# Substitutions in a nanobody against a DUF3006 protein

The target is a DUF3006 domain-containing protein from Bacillaceae.

Target sequence: MNKYRLDRFEGTFAILVHEEAGGNELPVLKERLVASAKPGDILIIDFDSMGSLKHVEILPEVKKMENA

Starting nanobody, numbered sequentially along the chain: QVQLVESGGGSVQAGGSLRLSCAASGTISSIYNIGWFRQAPGKEREGVAALETGDSDSYYADSVKGRFTVSLDNAKNTVYLQMNSLKPEDTALYYCAATTLYRDSSGRPNRIVYWGQGTQVTVSA

All structures and binding effects described here are computed predictions rather than measurements.

## Design 1

Changing the nanobody's tyrosine 59 to phenylalanine in CDR2 and asparagine 110 to aspartate in CDR3 gives a design predicted to bind far more tightly. Without the hydroxyl, Phe59 packs against target Arg32 instead of hydrogen bonding to it, and still touches Leu29 and Glu31. Asp110 keeps hydrogen bonds to target Tyr4 and His18, though not Asn2. Binder Asp57 gains a salt bridge to target Arg32, which may contribute. Both substitutions enter the working design.

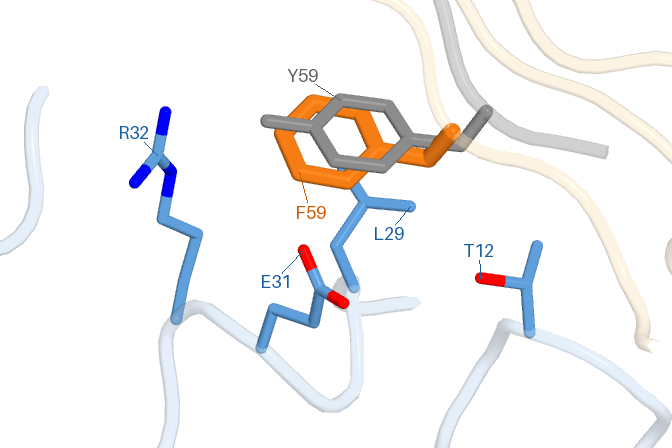
Tyrosine 59 to phenylalanine (old side chain gray, new orange), with target Leu29, Glu31 and Arg32 in blue. The close-ups each come from a single predicted structure, whose polar contacts are dashed; the discussion ignores those that don't recur across predictions.

## Design 2

Phenylalanine 59 to isoleucine joins three CDR3 substitutions: arginine 103 to threonine, arginine 111 to tryptophan and isoleucine 112 to arginine. Predicted binding is far weaker. In the working design, Arg111 lies against target Leu26 and Phe47 and hydrogen bonds to the Gly51 backbone. Rigid tryptophan may fit poorly there, but no reliable complex emerges to check.

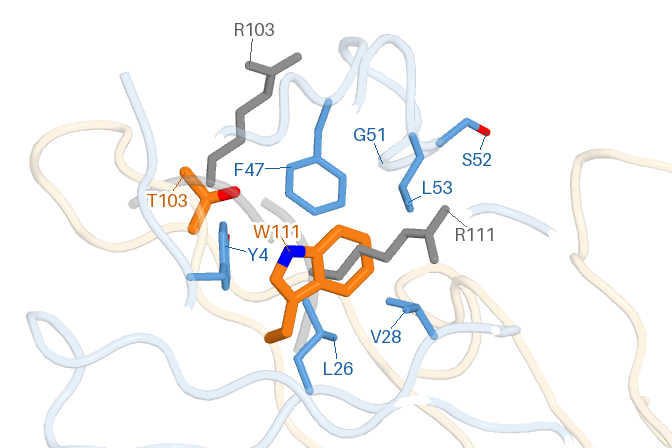
Arginine 111 to tryptophan and arginine 103 to threonine, with target Leu26, Phe47 and Gly51.

## Design 3

With aspartate 57 to leucine in CDR2 and proline 109 to serine in CDR3, the nanobody is predicted to bind much more weakly. Its placement is uncertain, but leucine cannot form the salt bridge to target Arg32, and serine lacks the ring that rests on target Phe47 and Asp48.

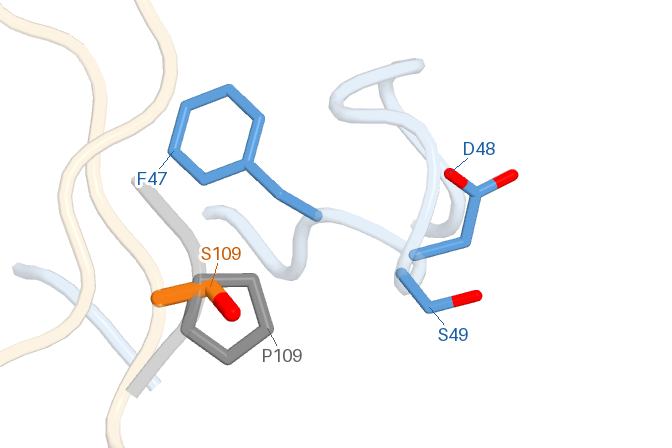
Proline 109 to serine, with target Phe47, Asp48 and Ser49.

## Design 4

This design combines tyrosine 32 to serine in CDR1, phenylalanine 59 to tyrosine, aspartate 110 to glutamine and arginine 111 to asparagine. It is predicted to bind far more weakly. Serine may forfeit Tyr32's packing against target Gly51 and Ser52, though without a dependable structure the cause stays open.

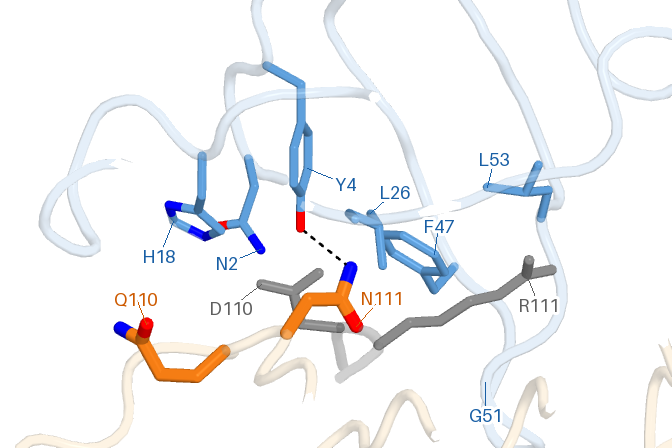
Arginine 111 to asparagine and aspartate 110 to glutamine, with target Tyr4, His18 and Phe47.

## Design 5

Tyrosine 32 to tryptophan, glutamate 52 to aspartate in CDR2 and aspartate 110 to tryptophan greatly weaken predicted binding. The new contacts are unresolved. The shorter Asp52 might struggle to reach its salt-bridge partner, target Arg32, while Trp110 might crowd target Tyr4 and His18.

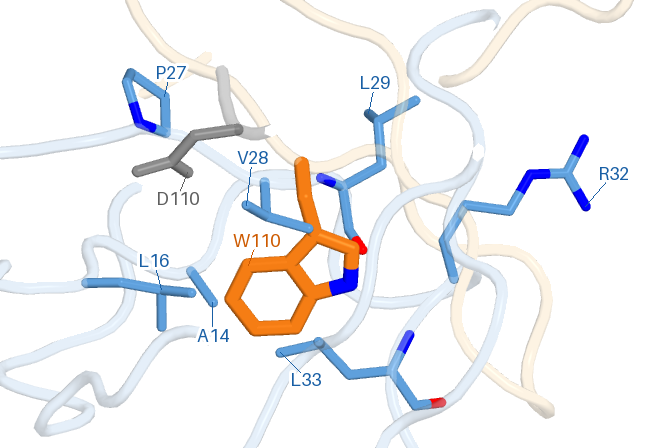
Aspartate 110 to tryptophan, overlaid on the working design's pose, with target Pro27, Leu29 and Arg32.

## Design 6

After threonine 99 to isoleucine and arginine 111 to asparagine, both in CDR3, the nanobody is predicted to bind much more weakly. Thr99 only grazes target Leu26 and Pro27, whereas Arg111 packs against target Leu26 and Phe47. No trustworthy model shows what their replacements do.

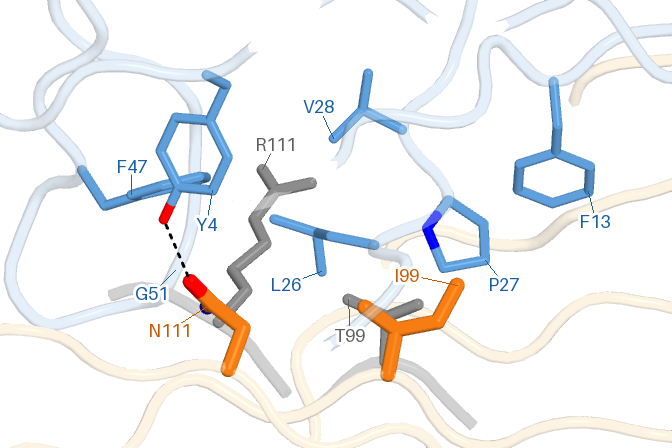
Arginine 111 to asparagine and threonine 99 to isoleucine, with target Leu26, Pro27 and Phe47.

## Design 7

The substitutions are tyrosine 32 to phenylalanine, aspartate 110 to leucine, arginine 111 to glycine and isoleucine 112 to methionine. Predicted binding falls sharply, and the complex is poorly defined. Plausibly, leucine sacrifices the hydrogen bonds to target Tyr4 and His18, and glycine leaves target Leu26 and Phe47 less covered.

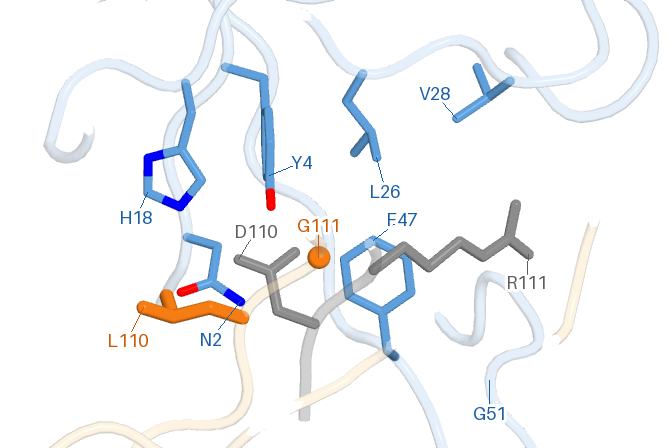
Arginine 111 to glycine and aspartate 110 to leucine, with target Tyr4, His18 and Phe47.

## Design 8

Tyrosine 32 to serine, aspartate 55 to glutamate in CDR2, arginine 103 to serine and isoleucine 112 to valine yield far weaker predicted binding. Arg103 and Ile112 hardly reach the target, so suspicion falls on Tyr32's packing or Asp55's salt bridge to target Arg32. The model is too uncertain to decide.

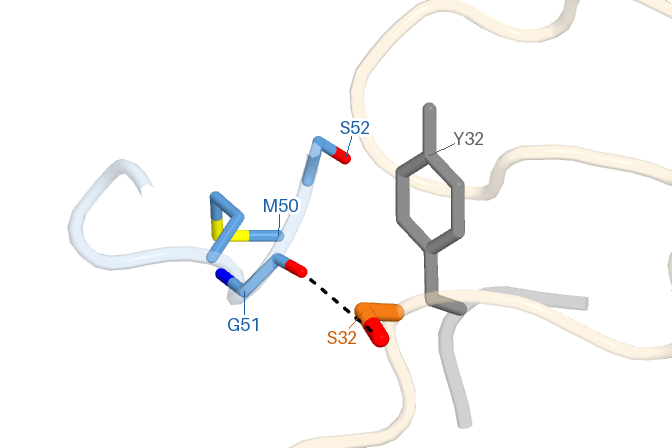
Tyrosine 32 to serine, with target Met50, Gly51 and Ser52.

## Design 9

Carrying phenylalanine 59 to tyrosine, aspartate 110 to glutamine, isoleucine 112 to threonine and valine 113 to alanine, this design is predicted to bind much more weakly. Tyr59 retains only target Leu29, Gln110 hydrogen bonds to target Asn2 in place of His18, and Ala113 in CDR3 moves from target Pro27 to Asn24 and Leu26. Framework Gly47 also loses a backbone hydrogen bond to target Thr12, suggesting a shifted fit.

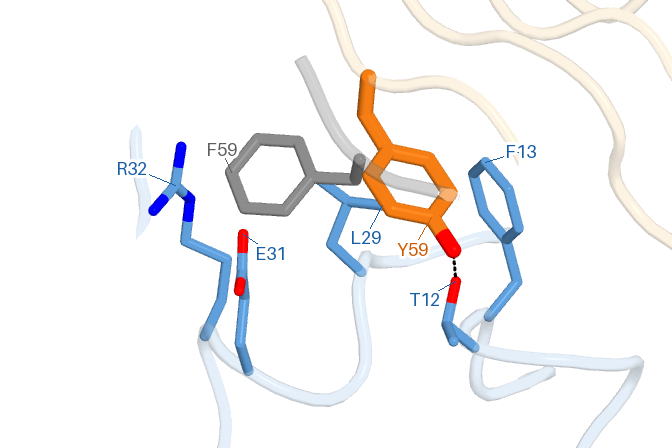
Phenylalanine 59 to tyrosine, with target Leu29, Glu31 and Arg32.

## Design 10

Alanine 50 to valine in CDR2 accompanies phenylalanine 59 to tyrosine, arginine 103 to lysine and arginine 111 to tyrosine. Binding is predicted to be far weaker. Ala50 sits against target Phe13 and Leu29, where a branched side chain may lack room, although no credible arrangement confirms this.

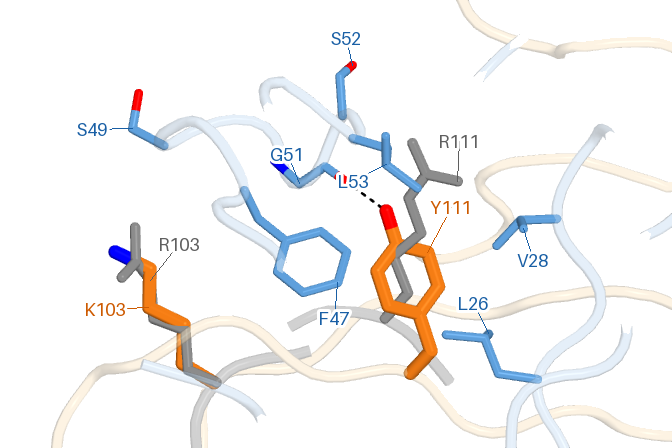
Arginine 111 to tyrosine and arginine 103 to lysine, with target Leu26, Phe47 and Ser49.

## Design 11

With tyrosine 32 to asparagine, threonine 99 to isoleucine and leucine 101 to alanine, the nanobody is predicted to bind more tightly. Asn32 keeps contact with target Gly51 and adds a hydrogen bond to the Met50 backbone. Ile99 lays a nonpolar side chain on the rings of target Phe13 and Pro27. These gains may outweigh the packing on target Met50 lost with CDR3's Leu101. All three substitutions join the working design.

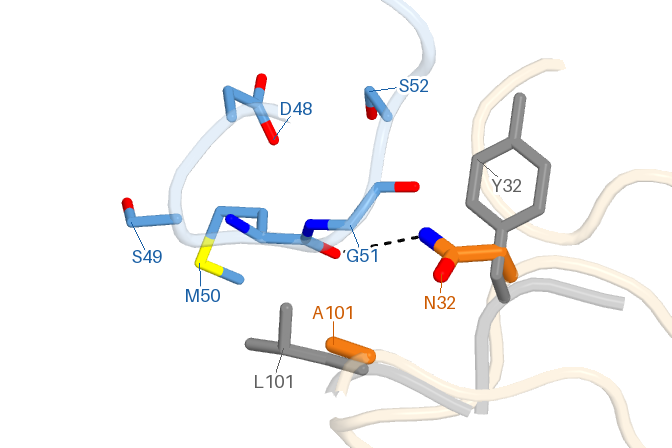
Tyrosine 32 to asparagine and leucine 101 to alanine, with target Met50, Gly51 and Ser52.

## Design 12

Isoleucine 34 to methionine in CDR1, arginine 111 to asparagine and isoleucine 112 to threonine make predicted binding much weaker. Of the replaced residues, only Arg111 engages the target substantially, but Ile34 could support the nanobody's own fold. The uncertain structure cannot separate these possibilities.

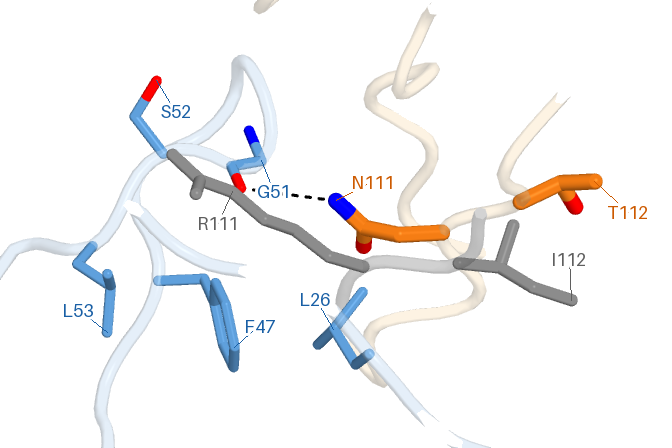
Arginine 111 to asparagine and isoleucine 112 to threonine, with target Leu26, Phe47 and Gly51.

## Design 13

Pairing proline 109 to lysine with aspartate 110 to leucine gives a design predicted to bind far more weakly. No clear binding mode emerges. Likely costs are proline's rigid packing on target Phe47 and aspartate's hydrogen bonds to target Tyr4 and His18.

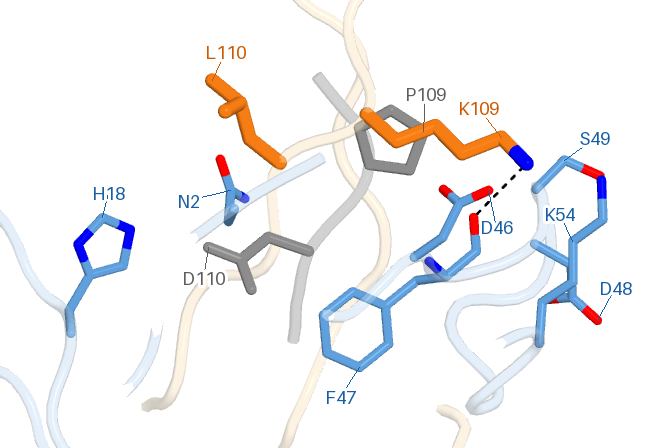
Proline 109 to lysine and aspartate 110 to leucine, with target Asn2, His18 and Phe47.

## Design 14

Asparagine 33 to threonine in CDR1, aspartate 57 to glutamine, arginine 111 to asparagine and isoleucine 112 to threonine make predicted binding tighter, and all enter the working design. Asn111 preserves arginine's contacts and adds packing on target Gly51. Gln57 replaces the salt bridge to target Arg32 with a hydrogen bond, and binder Asn32 gains one to target Ser52. Thr33 and Thr112 remain peripheral. Design 12 shares the substitutions at 111 and 112, so the accompanying changes evidently decide the outcome.

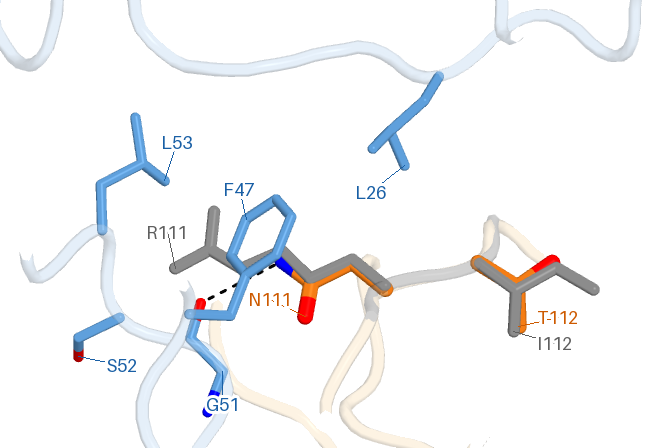
Arginine 111 to asparagine and isoleucine 112 to threonine, with target Leu26, Phe47 and Gly51.

## Design 15

This design takes phenylalanine 59 to tyrosine, aspartate 110 to glutamine, threonine 112 to valine and valine 113 to alanine. It is predicted to bind far more weakly. Tyr59 and Gln110 add hydrogen bonds to target Arg32 and Asn2, respectively. Losses elsewhere may outweigh them: binder Gln57 and Asn32 lose their bonds to target Arg32 and Ser52, and binder Ile99 leaves target Phe13.

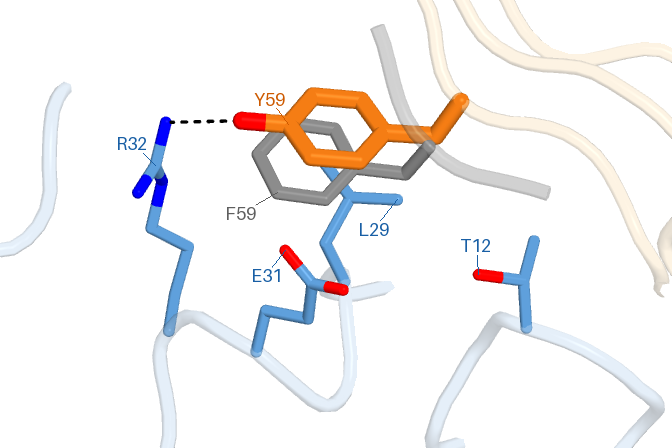
Phenylalanine 59 to tyrosine, with target Leu29, Glu31 and Arg32.

## Design 16

Glutamine 57 to aspartate, phenylalanine 59 to histidine and alanine 101 to tyrosine greatly weaken predicted binding. Tyr101 trades target Met50 for broad contact including Leu26, Val28 and Phe47, and His59 keeps phenylalanine's partners. However, Asp57 scarcely reaches target Arg32, and binder Pro109 loses target Phe47. The bulky tyrosine may displace better interactions.

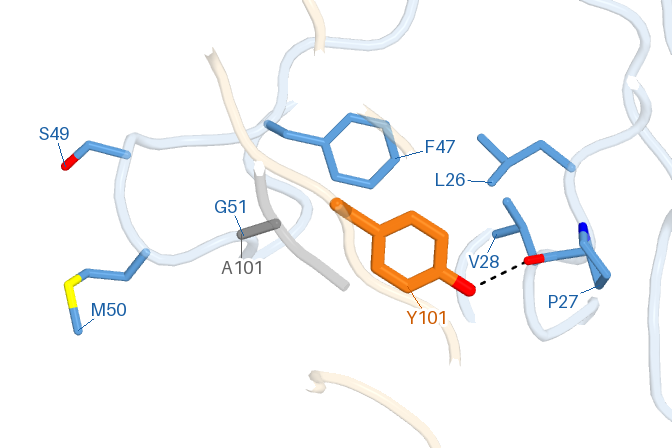
Alanine 101 to tyrosine, with target Leu26, Val28, Phe47 and Met50.

## Design 17

In CDR1, serine 29 to leucine, asparagine 32 to glutamine and threonine 33 to serine accompany CDR3's asparagine 111 to aspartate. The nanobody is predicted to bind much more weakly and cannot be placed reliably. Glutamine's extra length might upset the hydrogen bonds to target Met50 and Ser52, and Asp111 might put charge beside target Phe47.

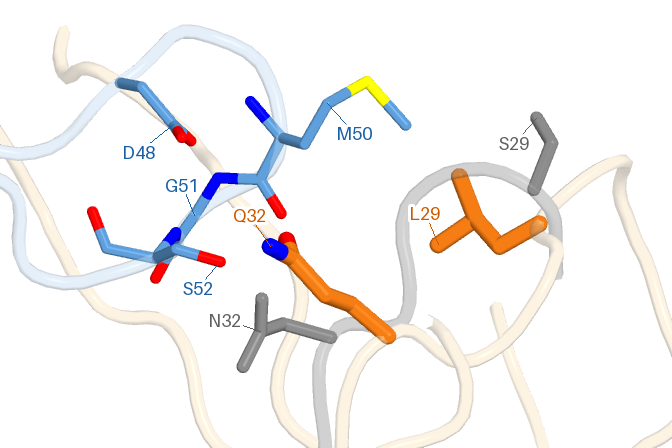
Asparagine 32 to glutamine and serine 29 to leucine, overlaid on the working design's pose, with target Met50 and Ser52.

## Design 18

With serine 29 to glycine and asparagine 111 to aspartate, predicted binding is far weaker. Gly29 loses only a glancing contact with target Met50. Asp111 leaves target Phe47 and Gly51 for Tyr4 and His18, perhaps because its side chain, unlike asparagine or arginine, cannot donate a hydrogen bond to a backbone carbonyl.

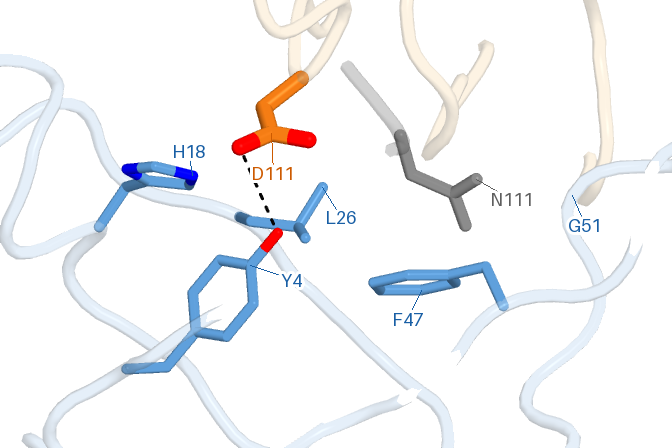
Asparagine 111 to aspartate, with target Tyr4, His18, Phe47 and Gly51.

## Design 19

Glutamate 52 to leucine, glutamine 57 to arginine and, in CDR3, arginine 108 to serine give a design predicted to bind much more weakly. Leu52 still touches target Leu29 but loses the salt bridge to Arg32. Arg57 makes no lasting contact, possibly repelled by that same arginine, and Ser108 gives up packing and hydrogen bonding with target Met1.

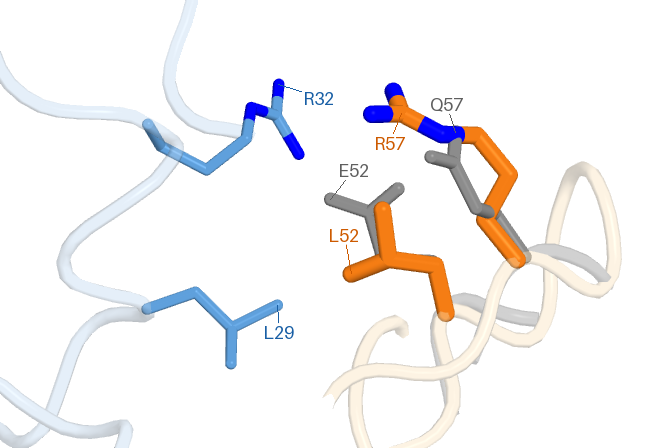
Glutamate 52 to leucine and glutamine 57 to arginine, with target Leu29 and Arg32.

## What the predictions favor

Design 14 is the best overall and is predicted to bind far more tightly than the starting nanobody. It carries Asn32, Thr33, Gln57, Phe59, Ile99, Ala101, Asp110, Asn111 and Thr112.

Final sequence: QVQLVESGGGSVQAGGSLRLSCAASGTISSINTIGWFRQAPGKEREGVAALETGDSQSFYADSVKGRFTVSLDNAKNTVYLQMNSLKPEDTALYYCAAITAYRDSSGRPDNTVYWGQGTQVTVSA

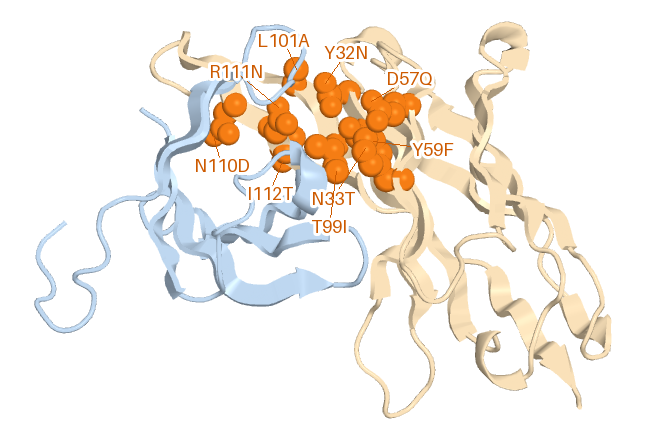
The final complex, target pale blue and binder pale orange, with substituted side chains as orange spheres.

The predictions favor nonpolar cover for target Phe13, Pro27 and Leu29, supplied by binder Phe37, Ala50, Phe59, Ile99, Val113 and Trp115. Target Arg32 suits an acid at binder position 52 and a hydrogen-bond acceptor at 57. In the framework, Arg45 pairs with target Glu10 and Glu25, while Gly47 bonds to the target backbone.

Around target Phe47 to Ser52, the models favor compact binder residues: Asn32, Ala101, Pro109 and a hydrogen-bond donor such as Asn111. Neighboring Asp110 engages target Tyr4.

Because every design changes several residues, individual preferences remain inferences. The predictions argue against replacing binder Phe59, Pro109 or Asp110, putting an acid or aromatic ring at 111 or tyrosine at 101, and stripping target Arg32 of its polar partners.